Student: How does a binder cover a patch of aromatic and aliphatic side chains while satisfying the charges and backbone groups around it? That is the problem at this site on a DUF4365 domain-containing protein from Lactobacillales.

The target is: MKTKLTKQLESTLYQYCLEQGAYVVEEVAMPADKGIVDTLSYQQLPDGQIEWRCYELKVTKADFHSKAKLSFIGHYNYFVLPQQLYLEVQSEIPDHIGVLIYRAFDQRALELAPQPLRTSGFLTVAKKAQRQDLQVEQTPLISHFITSLFVRSIKPSV

The starting nanobody is: QVQLVESGGGLVQAGGSLRLSCAASRRTSRLLIVAWFRQAPGKEREFVAKILTVFNIPTYGDSVKGRFTISRDNAEYLVYLQMDSLKPEDTAVYYCAAREMGRRTPSPDDYDYWGQGTQVTVSS

Tutor: All structures and outcomes here are computed predictions, and none is a measurement. Numbering runs sequentially along each chain, without an antibody scheme, and CDR1, CDR2 and CDR3 are the nanobody's binding loops.

Student: What does the binder variant F55T+R99S do?

Tutor: Predicted affinity is far lower. F55 in CDR2 nestles among target Y42, W52, I142, F145 and I146, while R99 in CDR3 only grazes target S153. The variant cannot be placed reliably. Losing the ring is the likelier cause, though this pair does not separate the mutations.

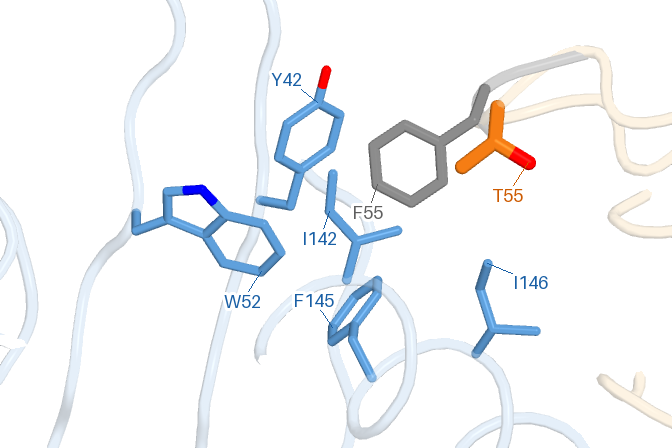
F55T is overlaid on the earlier pose, with the old side chain gray, the new one orange, and target Y42, W52, I142, F145 and I146 blue. In every panel, a dashed line is a polar contact in that particular model; a bond that most other predictions lack is treated as absent in the text.

Student: And L52I, in CDR2?

Tutor: The predicted effect is about neutral, so leucine stays. It rests against target I146 and F150, whereas isoleucine keeps only F150. The position seems to tolerate this change in branching.

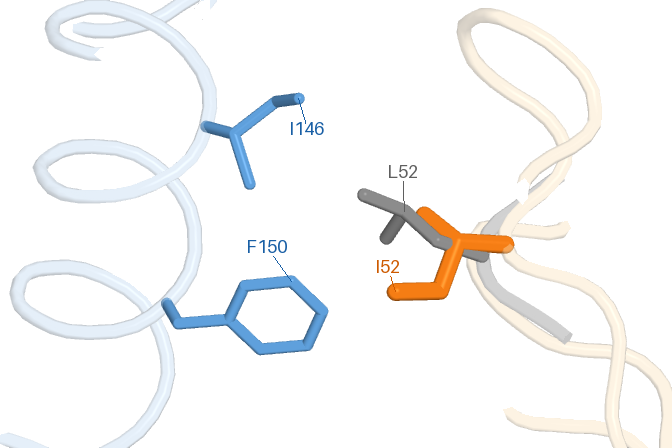
L52I is shown with target I146 and F150.

Student: What about L32I+F55D?

Tutor: It ranks far lower. Binder L32 in CDR1 lies against target L149, and F55 fills its hydrophobic pocket, but the variant has no dependable binding mode. Burying aspartate's charge would probably be costly. L32I cannot be judged separately.

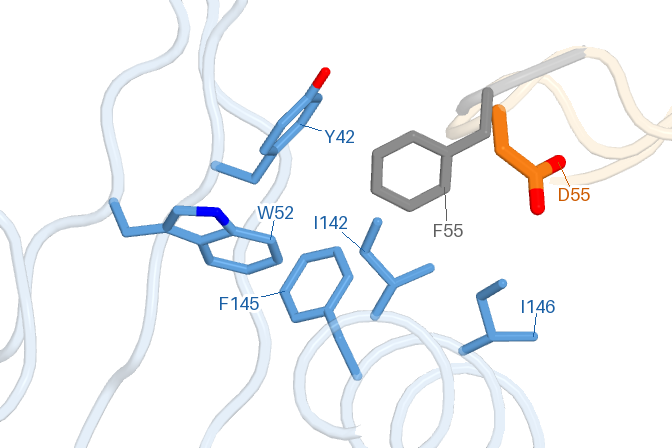
F55D is overlaid on the earlier pose beside target Y42, W52, I142, F145 and I146.

Student: How does I57N+R104E fare?

Tutor: The calculation strongly disfavors it and finds no convincing complex. Beforehand, I57 in CDR2 merely brushes target I146, and R104 in CDR3 skims target R152, S153 and K155. Such light contacts do not explain so large a loss.

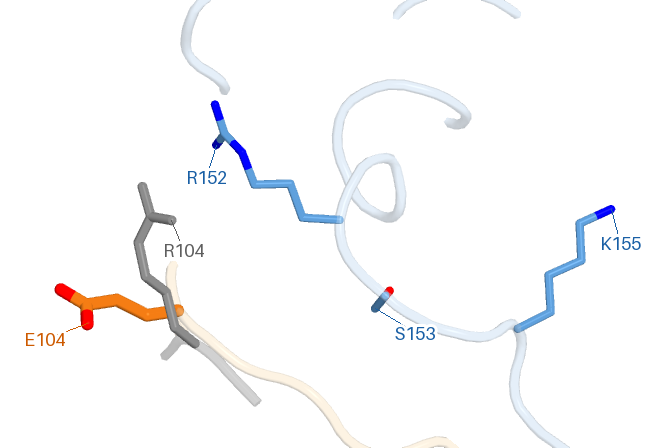
R104E appears with target R152, S153 and K155.

Student: What happens with T105R, in CDR3?

Tutor: Predicted affinity is higher, and this becomes the parent sequence, the one on which further mutations are made. Arginine keeps the backbone-to-backbone hydrogen bond with target S153 but loses threonine's additional bond to that backbone. The contacts leave the gain unexplained.

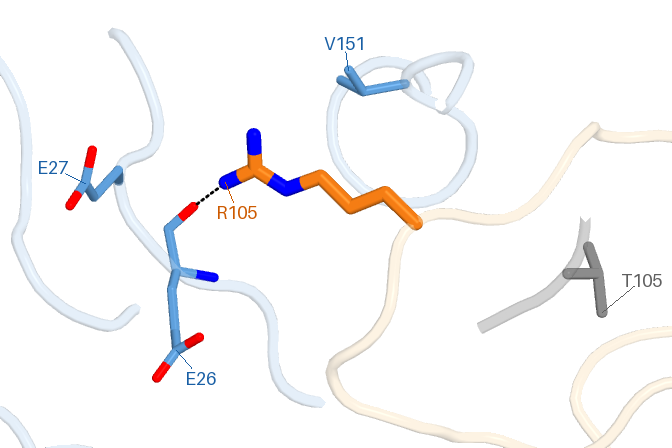
T105R is shown near target E26, E27 and V151, with the old binder overlaid on the new pose.

Student: And L32E?

Tutor: The predicted effect is strongly negative. In the parent sequence, L32 sits against target Y23 and L149; with glutamate, no reliable pose emerges. A carboxylate would presumably give up water here without finding a compensating partner.

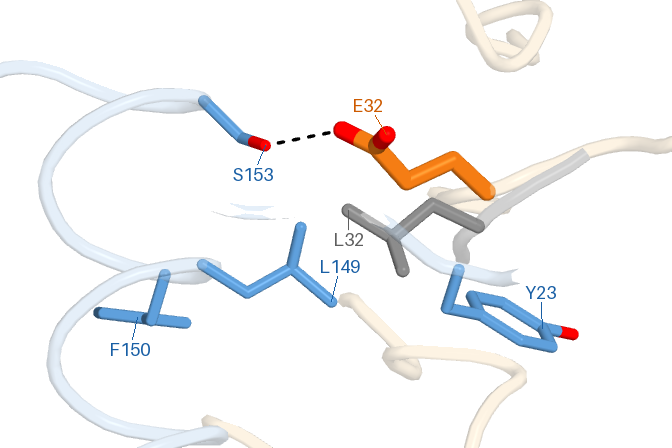
L32E is drawn with target Y23, L149, F150 and S153.

Student: What does R99Q do?

Tutor: It ranks higher and joins the parent sequence. Arginine grazes target L149 and F150, and glutamine only F150, but the binder shifts. Binder L32 now meets target F150, binder L52 reaches target L149, and binder R104 lies against target Y14. In exchange, binder R30 leaves target Y23, and binder M101 leaves target V24 and L149. The benefit may come from this reseating more than from glutamine's own contact.

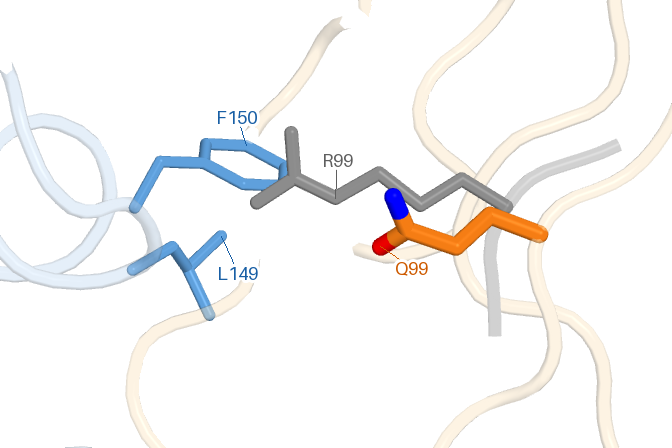
R99Q is shown beside target L149 and F150.

Student: How about S107I, in CDR3?

Tutor: It is disfavored by the calculation. Serine lightly touches target F150 and V151, and isoleucine only brushes F150, although binder R104 gains packing against target E10. The added hydrophobic bulk apparently finds little to cover.

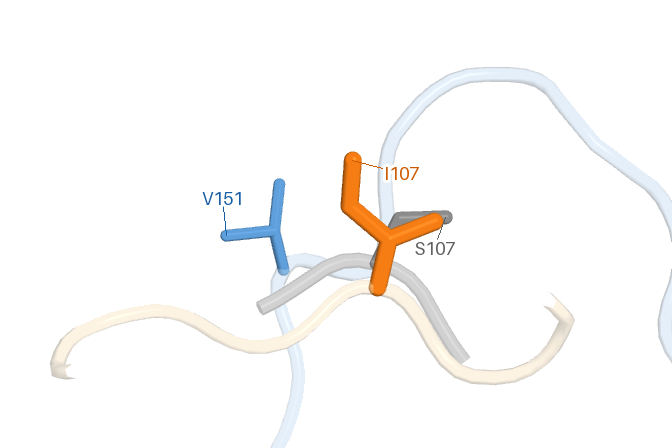
S107I appears beside target V151.

Student: And R104Y+P106M, in the same loop?

Tutor: Predicted affinity is much lower. By now, R104 forms salt bridges with target E10 and E26, hydrogen-bonds to S11 and leans on Y14. Tyrosine instead lies against target R152 and K155. Binder P106 covers target F150 and shares a backbone hydrogen bond with V151, while methionine has no lasting contact.

The binder shifts, gaining contacts with target S153 and I154 but losing others with Y14, L149 and F150. Either the lost charge pairing or the loss of proline's rigidity could be responsible.

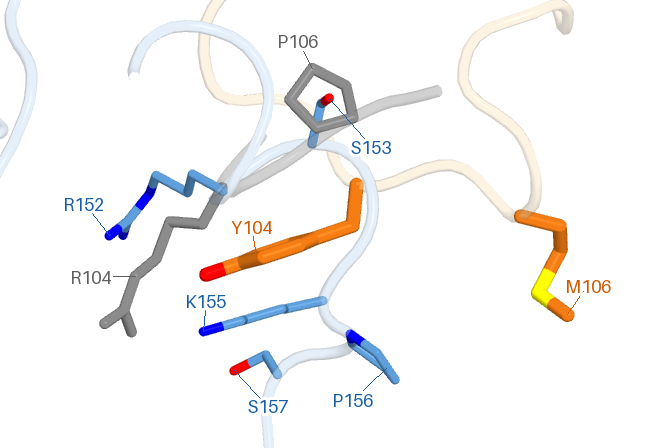
R104Y+P106M is shown with target R152, S153, K155, P156 and S157, with the old binder overlaid on the new pose.

Student: What does F55T do by itself?

Tutor: It ranks far lower, with no trustworthy pose. This isolates position 55: threonine is probably too small and polar to replace a phenyl ring among target Y42, W52, I142, F145 and I146. That reading also fits both earlier variants that remove the ring.

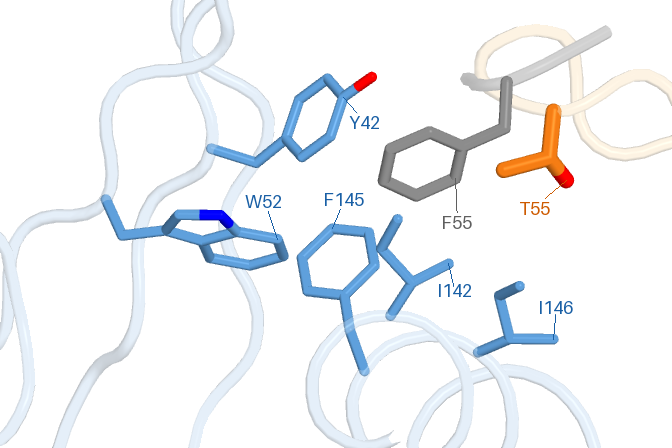
F55T is drawn among target Y42, W52, I142, F145 and I146.

Student: And R105N?

Tutor: The predicted effect is large and negative. Arginine sits near target K2, a like charge, and asparagine gains a hydrogen bond to target S153, so the local exchange looks attractive. However, binder L52 loses target L149, and binder R103 and R104 lose their respective hydrogen bond and packing with target Y14. Arginine may help maintain the wider arrangement.

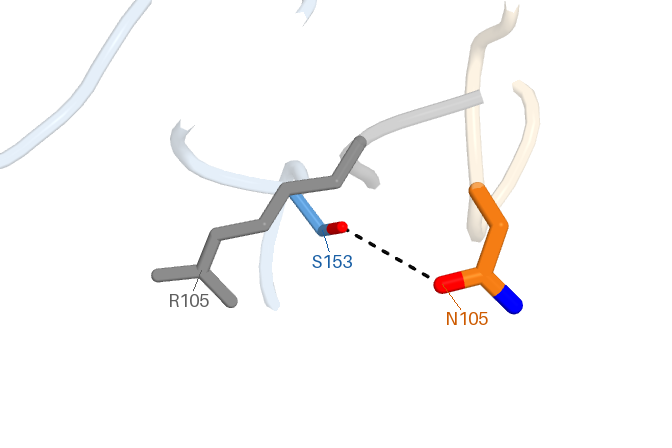
R105N appears beside target S153, with the old binder overlaid on the new pose.

Student: What comes of P106D+S107T?

Tutor: It is heavily disfavored by the calculation, and its placement is uncertain. Binder P106 engages target F150 and V151, which S107 only skims. Aspartate would loosen the loop and put a charge by an aromatic ring, a plausible cause, but threonine may contribute.

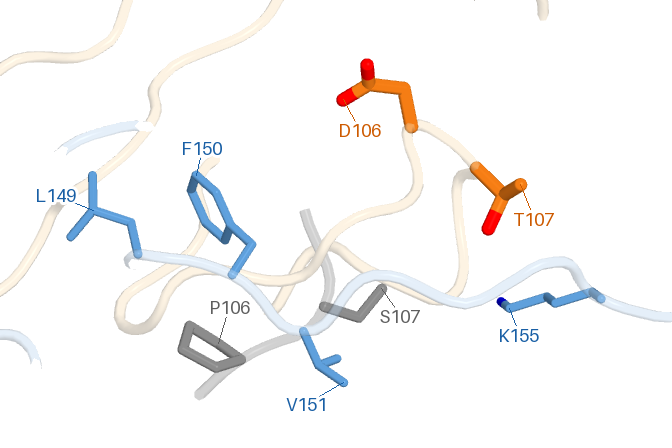
P106D+S107T is overlaid on the earlier pose near target L149, F150, V151 and K155.

Student: How about V54Y+R103Y?

Tutor: Predicted affinity is far lower, without a credible pose. In the parent sequence, V54 in CDR2 fits against target Y23 and Y42, and the backbone of R103 in CDR3 hydrogen-bonds to target Y14. Tyrosine might crowd valine's space, but the pair cannot establish that.

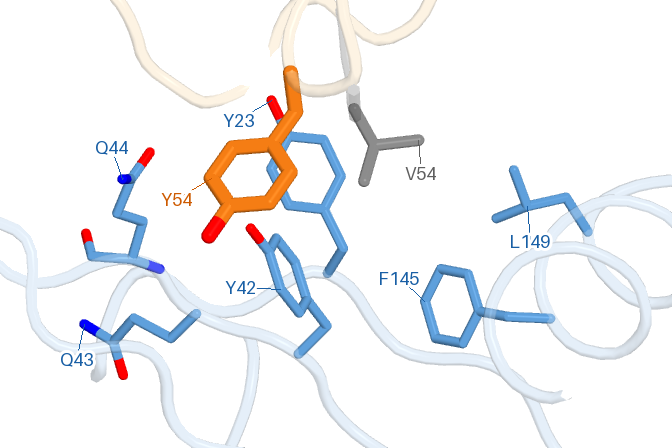
V54Y is overlaid on the earlier pose with target Y23, Y42, Q43, Q44, F145 and L149.

Student: And R103Y alone?

Tutor: It also ranks far lower, so V54Y need not be to blame. The backbone bond to target Y14 disappears, and tyrosine scarcely reaches target I154. As the pose shifts, binder L32, L52 and F55 lose target Y23, L149 and W52, respectively. A residue that bonds through its backbone can still depend on its side chain, perhaps to shape the loop.

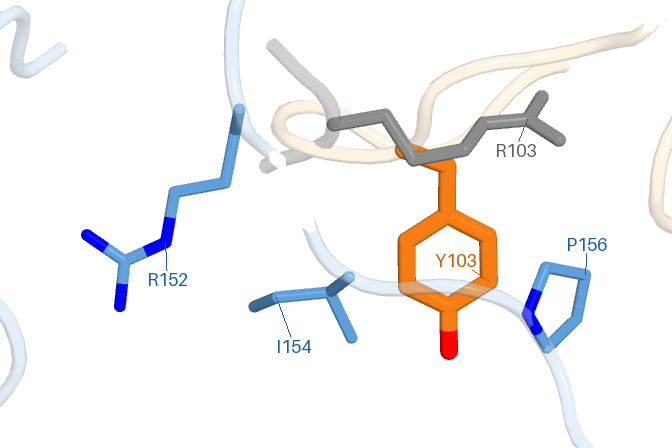
R103Y is shown with target R152, I154 and P156, with the old binder overlaid on the new pose.

Student: What does M101L+S107N do in CDR3?

Tutor: The predicted effect is positive, and both mutations enter the parent sequence. Methionine touches target L18 and Y23, while leucine keeps only Y23. Asparagine, like serine, grazes target F150 and V151. Binder R105 now rests on target F150 and hydrogen-bonds to its backbone, despite approaching the positive target R152. A better-seated loop may explain the gain, but neither mutation can take sole credit.

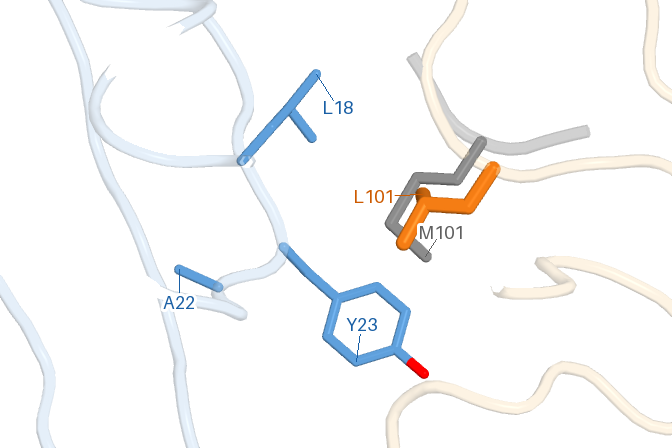
M101L is drawn with target L18, A22 and Y23.

Student: And R30F+R104S?

Tutor: The calculation strongly disfavors it, leaving no reliable complex. R30 in CDR1 hydrogen-bonds to the backbone of target G21 and A22, which a phenylalanine side chain cannot do. Binder R104 engages target S11, Y14 and E26, and serine lacks its reach and charge. Either loss could matter.

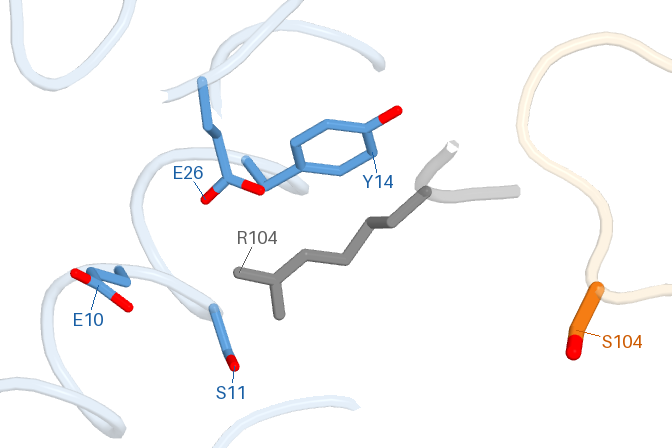
R104S is overlaid on the earlier pose beside target E10, S11, Y14 and E26.

Student: What about L32S?

Tutor: Predicted affinity is much lower, and the variant has no well-defined pose. Leucine spans target Y23 and F150. Since neutral serine fares badly just as glutamate does, the shared problem is probably lost hydrophobic packing.

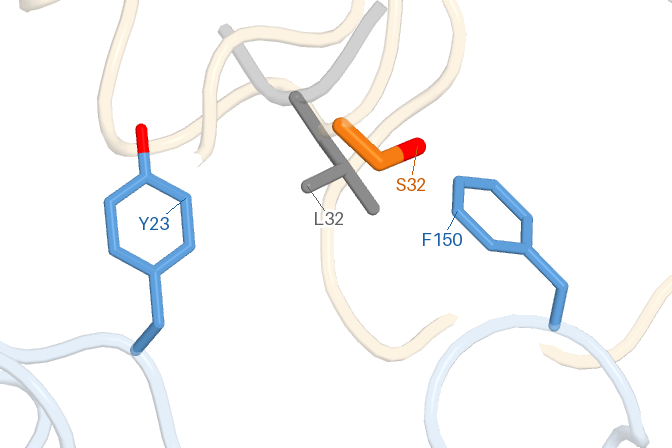
L32S appears with target Y23 and F150.

Student: Which design ranks highest overall?

Tutor: The one carrying R99Q+M101L+T105R+S107N. It ranks far higher than the start, and its interface is confidently predicted.

Its sequence is: QVQLVESGGGLVQAGGSLRLSCAASRRTSRLLIVAWFRQAPGKEREFVAKILTVFNIPTYGDSVKGRFTISRDNAEYLVYLQMDSLKPEDTAVYYCAAQELGRRRPNPDDYDYWGQGTQVTVSS

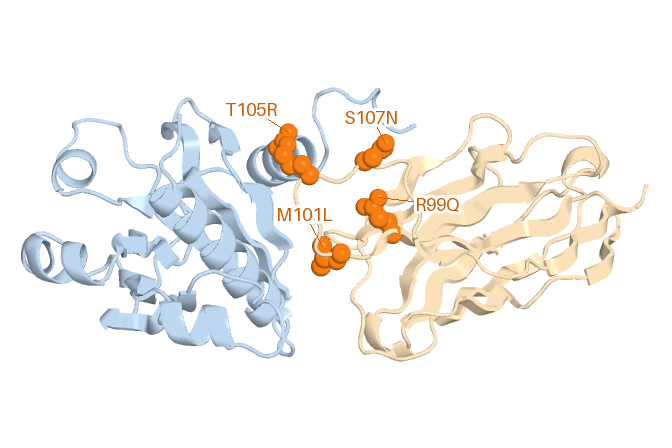
The whole final complex shows the target in pale blue and the binder in pale orange, with side chains that differ from the start as orange spheres.

Student: So what does this target want from a binder?

Tutor: The predictions favor a hydrophobic center, with aromatic F55 in the pocket around target Y42, W52 and F145, and aliphatic L32 across target Y23 and F150. Single mutations support both. Binder I33, L52, V54, I57, L101, P106 and P108 extend that nonpolar cover, though their individual importance is less certain.

Around it, the predictions favor arginine at binder positions 103 and 105, and glutamine over arginine at 99. Binder R30 against the target backbone and R104 beside target E26 also look worth keeping, on the evidence of paired mutations. The calculation disfavors small polar or acidic residues at binder positions 32 and 55, isoleucine at 107, and CDR3 changes that gain a local contact while giving up those with target Y14 and L149.